Our target was the HPr-rel-A system PqqD family peptide chaperone from Oxalobacteraceae.

Target sequence, possibly one domain of the protein: MSKPMIWHIISPLSLHMRVWGNEAVAYDALSGNTHLLSLAAAQVLAKIREAPAHAASLAQVLTDLAPGESIDESHAKLEAILAELAGIFLITPAAP

Starting nanobody, numbered sequentially like the target: QVQLVESGGGLVQPGGSLRLSCAASGFTSSIKVMAWFRQAPGKEREGVSWLVTRADYTTYVDSVKDRFTISRHNANNTVYLQMNMLKPEDTAIYYCAASTGLGNISSPASYDYWGQGTQVTVSS

Every structure and binding effect here was predicted by computation, and none was measured.

We begin in the binder's CDR3, where the N104->S mutant's predicted affinity for the target decreased. The asparagine had rested against target N33 and H35, whereas the shorter serine only grazed T34 and H35. Elsewhere, binder Y57 lost contact with target R18, and binder S106 lost its hydrogen bond to the target's T34 backbone. The starting design remained the running best.

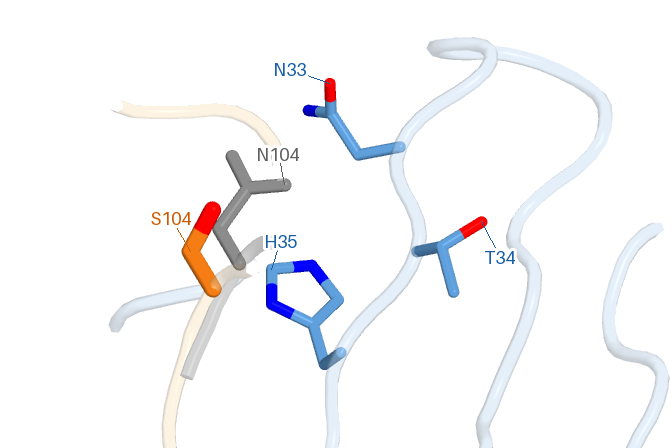
N104->S near target N33, T34 and H35, with the old side chain gray, the new one orange and target residues blue. These views use one predicted model apiece and draw its polar contacts as dashes; the text goes by what most predictions agree on, which may be fewer bonds.

With Y57->I in the binder's CDR2, predicted binding was down against the running best. The tyrosine had lain across target R18, W20 and V25. Isoleucine kept the first two but missed V25, which suggested that spanning this patch took the ring's longer reach.

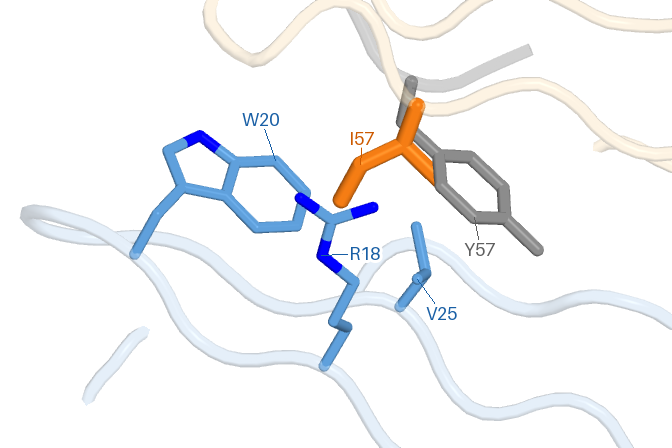
Y57->I beside target R18, W20 and V25.

Back in CDR3, N104->R greatly weakened predicted binding. Asparagine had fitted against target N33 and H35, but with the long, charged arginine the complex could not be modelled reliably, so there were no trustworthy new contacts to compare.

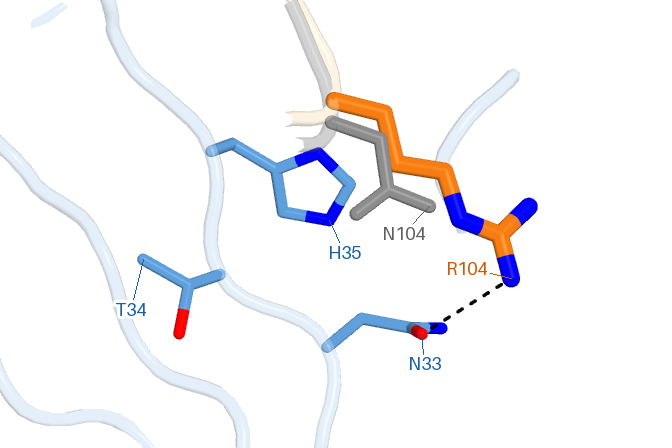
N104->R with target N33, T34 and H35.

One residue earlier, computed binding after G103->R was far worse than that of the running best. The glycine had formed a backbone-to-backbone hydrogen bond with L36, on a target strand, and the mutant's placement was uncertain. So close an approach of two main chains may have left little room for a side chain.

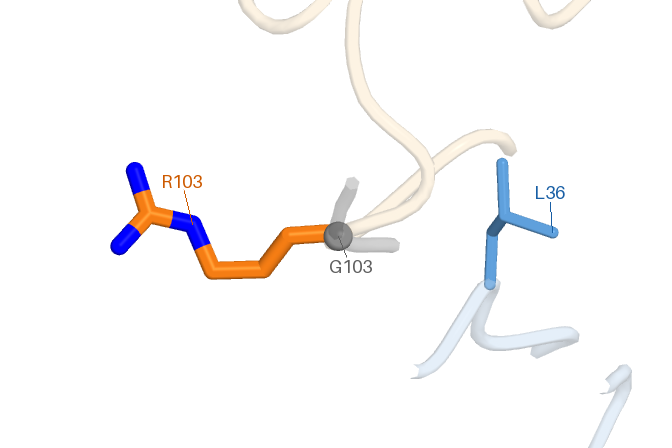
G103->R laid onto the earlier design's pose, next to target L36.

When L102->F was made in CDR3, recognition of the target was predicted to improve. Both side chains sat against target E23, L36, L37 and S38, so no new partner explained the gain. The broader aromatic ring may simply have covered that surface more fully. This mutant became the running best.

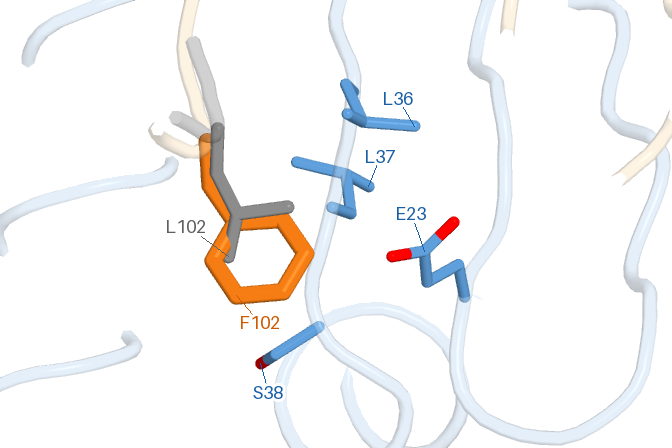
L102->F against target E23, L36, L37 and S38.

The F102->S mutant's predicted affinity decreased sharply. The replacement removed the ring that had covered target E23 and L36 through S38, and no dependable binding arrangement emerged. A small polar side chain was probably a poor substitute for that much nonpolar surface.

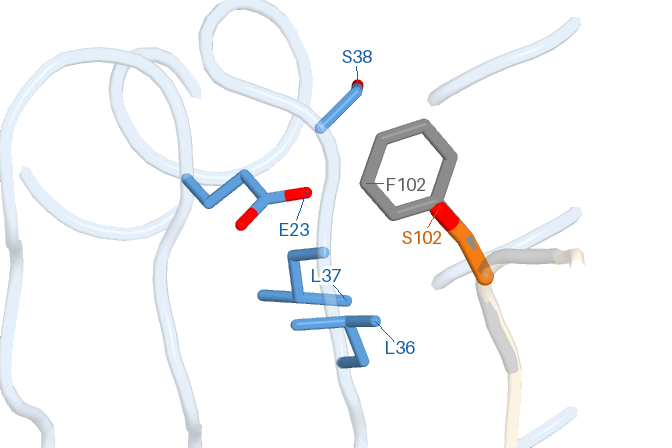
F102->S with target E23, L36, L37 and S38.

With G103->L on the binder, modelled binding was far below the running best. Glycine's backbone had bonded to target L36, while this mutant could not be placed with any certainty. A nonpolar side chain had now fared as badly as a charged one, pointing to a need for glycine's small size or backbone flexibility.

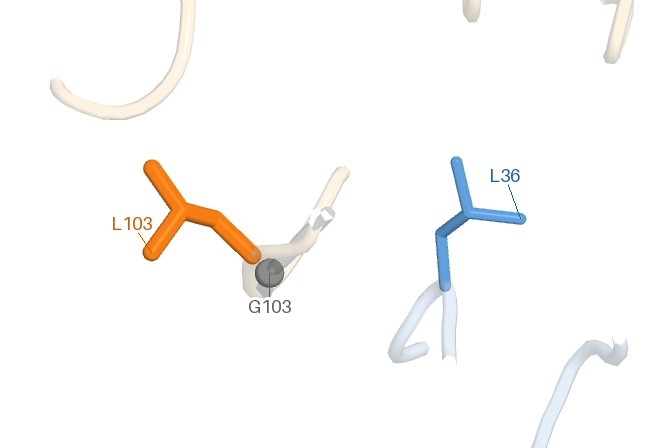
G103->L next to target L36.

Over in CDR2, R54->K had essentially no effect on predicted binding. Lysine kept the positive charge and the contact with target E23, but gave up arginine's hydrogen bond to target N22. That bond apparently contributed little. The running best kept R54.

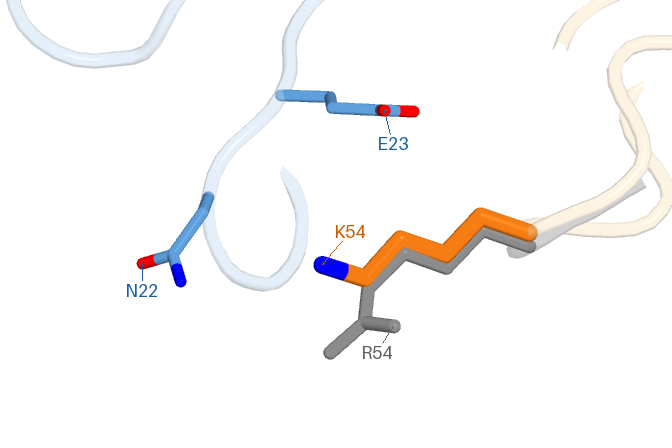
R54->K beside target N22 and E23.

Computed binding after I105->L, in CDR3, was far worse than that of the running best. These isomers both touched target T34 and made the same backbone hydrogen bond to it. Next door, however, binder S106 lost its own bond to the T34 backbone. Isoleucine's branching near the main chain may have helped hold the loop in shape.

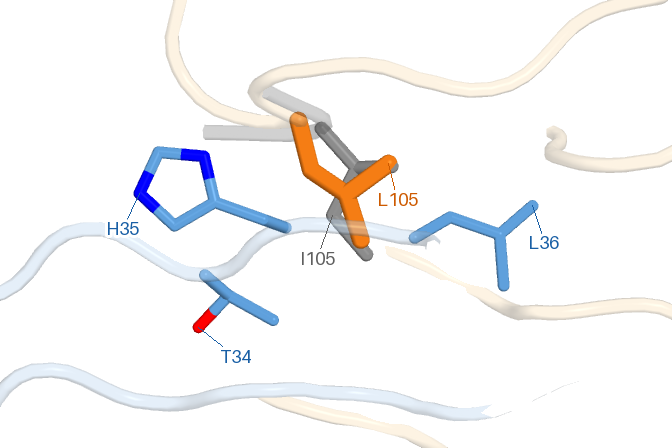
I105->L along target T34, H35 and L36.

Once F102->M was made, recognition of the target was expected to deteriorate. Methionine still met target E23, L36 and L37, but no longer S38. Being hydrophobic seemed to be only part of the job, with a flexible chain covering this patch less well than a flat ring.

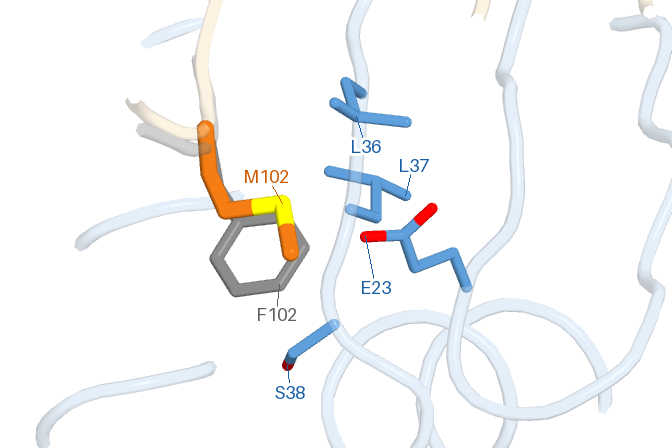
F102->M with target E23, L36, L37 and S38.

The N104->I mutant's modelled affinity decreased. Isoleucine retained target N33 and H35 and also reached I88 on a target helix, while binder I105 gained contact with target L36. Those added contacts did not explain the decline, though a wholly nonpolar side chain may have been a poor match for the polar N33 and H35.

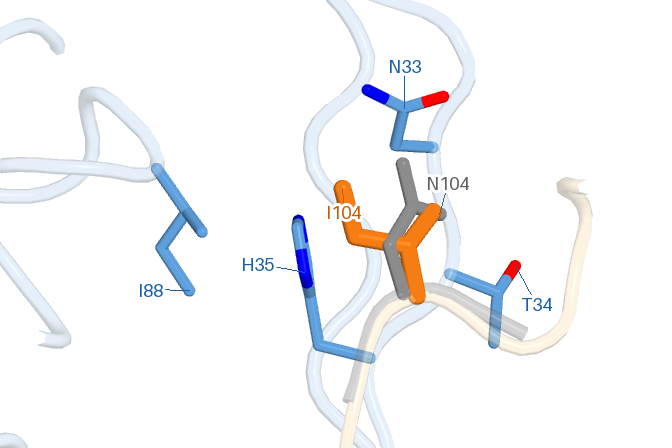
N104->I among target N33, T34, H35 and I88.

With S106->N in the binder's CDR3, predicted binding was up against the running best. Like serine, asparagine leaned on target N33 and hydrogen-bonded to the T34 backbone, so the contacts left the gain unexplained. The running best now carried both F102 and N106.

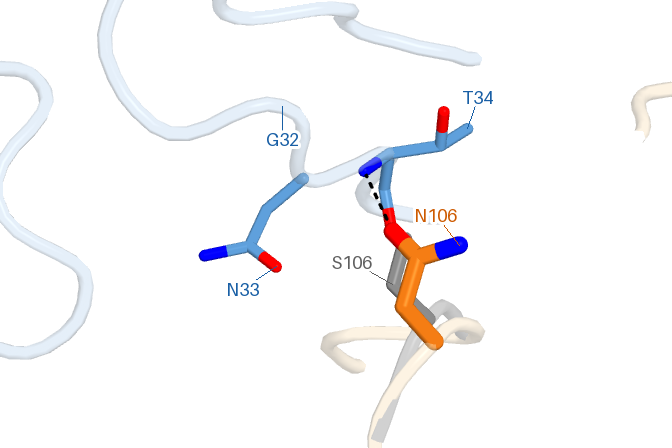
S106->N near target G32, N33 and T34.

N106->W severely weakened computed binding. Asparagine had met target N33 and the T34 backbone, but the mutant gave no reliable model of the complex. A site that had accepted two small polar residues probably could not accommodate tryptophan's bulk.

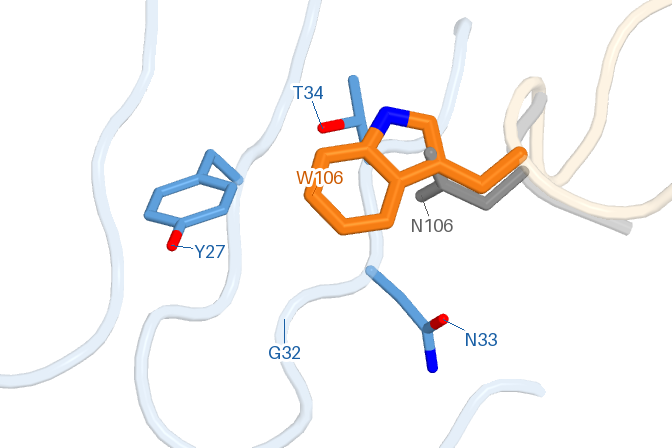
N106->W with target Y27, G32, N33 and T34.

N104->R then came up again, this time alongside F102 and N106, and predicted binding was worse than that of the running best. Arginine could now be placed, and it met target N33 and H35 just as asparagine had. Its extra length and charge brought no new partner, although the contacts did not show why it lost.

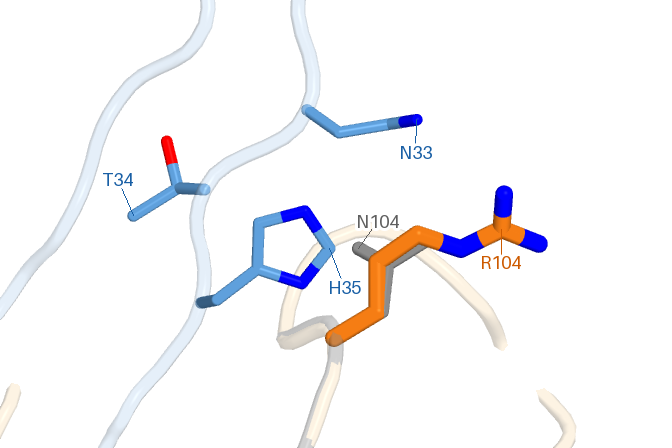
N104->R in the later design, beside target N33, T34 and H35.

When F102->N was made, modelled recognition of the target deteriorated. Asparagine held on to target L36 and L37 but let go of E23 and S38. Binder K32 also lost its salt bridge to target E23, while binder R54 came into contact with that glutamate. The ring may therefore have helped organize the charged residues around it.

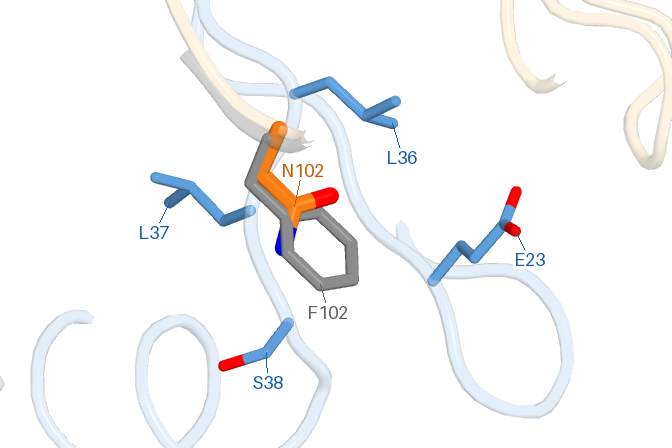
F102->N against target E23, L36, L37 and S38.

The K32->R/N104->T mutant's predicted affinity increased. In CDR1, arginine preserved lysine's salt bridge with target E23 and its contact with L36. In CDR3, threonine stayed against target N33 and H35 and added a hydrogen bond to H35. That bond plausibly helped, but neither replacement was tried alone, so neither could take the credit. Both entered the running best.

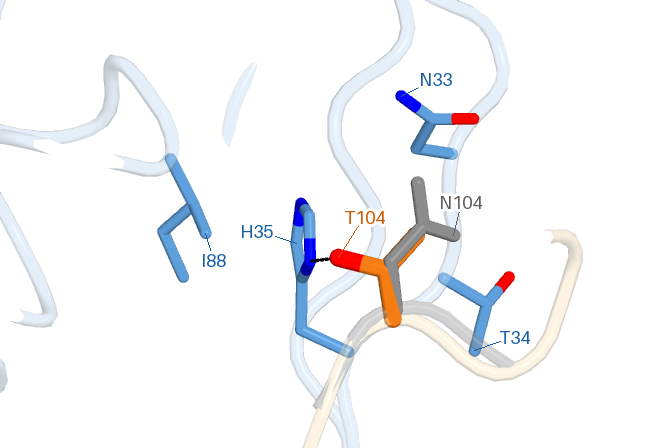
The N104->T replacement among target N33, T34, H35 and I88.

I105->Y weakened predicted binding. Tyrosine kept isoleucine's contact and backbone bond with target T34, and spread onto V25, H35 and L36 as well. The wider footprint did not account for the loss. As with leucine, isoleucine's particular shape may have been what was missing.

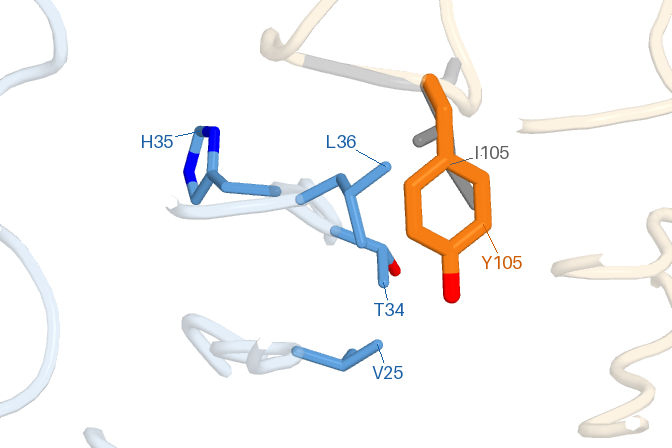
I105->Y with target V25, T34, H35 and L36.

Computed binding after F102->S, repeated on this newer design, was far worse than that of the running best. Serine only brushed target L36, L37 and S38, and the contact with E23 was gone. This supported the idea that the patch needed a large side chain to cover it.

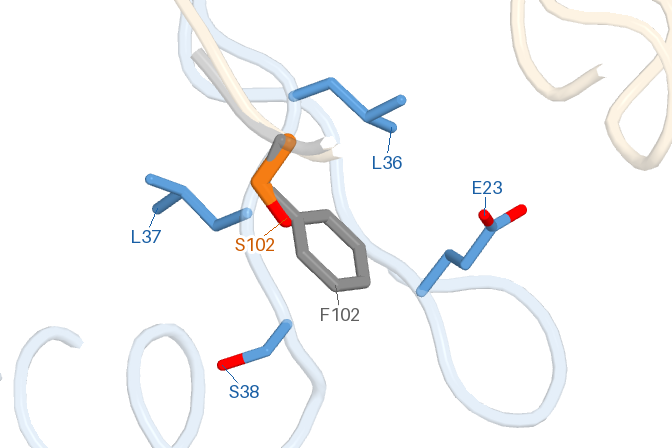
F102->S in the later design, near target E23, L36, L37 and S38.

With T104->Y in place, recognition of the target was predicted to deteriorate greatly. Tyrosine still touched target N33 and H35, but hydrogen-bonded to N33 instead of H35, and binder N106 no longer rested on N33. The large ring may have crowded its neighbor, and threonine stayed.

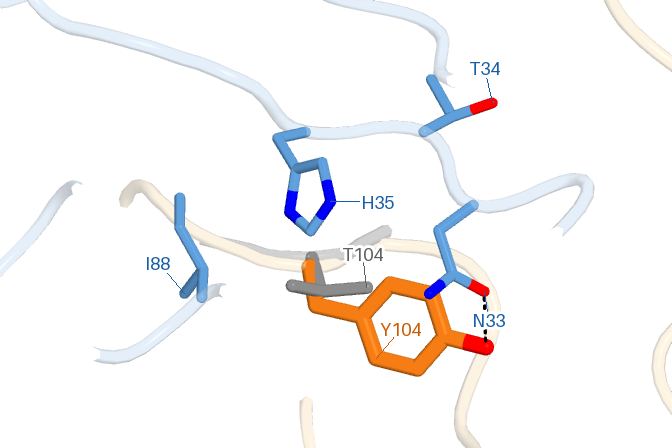
T104->Y among target N33, T34, H35 and I88.

The best design overall thus carried K32->R/L102->F/N104->T/S106->N. It was predicted to bind far better than the starting nanobody, with a confidently modelled interface.

Its sequence was: QVQLVESGGGLVQPGGSLRLSCAASGFTSSIRVMAWFRQAPGKEREGVSWLVTRADYTTYVDSVKDRFTISRHNANNTVYLQMNMLKPEDTAIYYCAASTGFGTINSPASYDYWGQGTQVTVSS

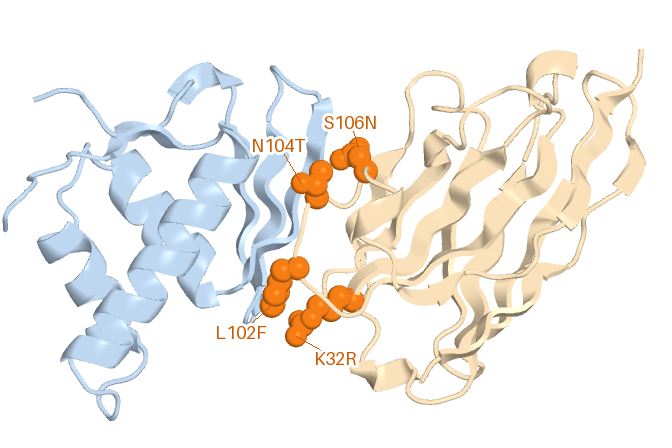
The whole final complex, with the target pale blue, the binder pale orange and the side chains that differ from the start as orange spheres.

So what did this target want from a binder? The predictions favored a CDR3 lying along the target strand from N33 to S38, held by backbone hydrogen bonds from binder G103 to target L36 and from binder I105 to target T34. Along that loop they preferred a broad aromatic ring at 102, glycine at 103, a compact polar residue such as threonine or asparagine at 104, isoleucine at 105, and asparagine at 106, bonded to the target's T34 backbone.

Around that core, the favored design set positive charges at binder 32 and 54 against target E23. Binder V52 and Y57 covered target V25, with tyrosine preferred over isoleucine at 57, and binder A55 met target W20.

The predictions argued against large side chains at binder 103 or 106, small polar ones at 102, and leucine or tyrosine at 105. At 104 they disfavored bulky, positively charged or purely nonpolar residues, as well as the smaller serine. They favored a close fit along the target strand over simply touching more of the target.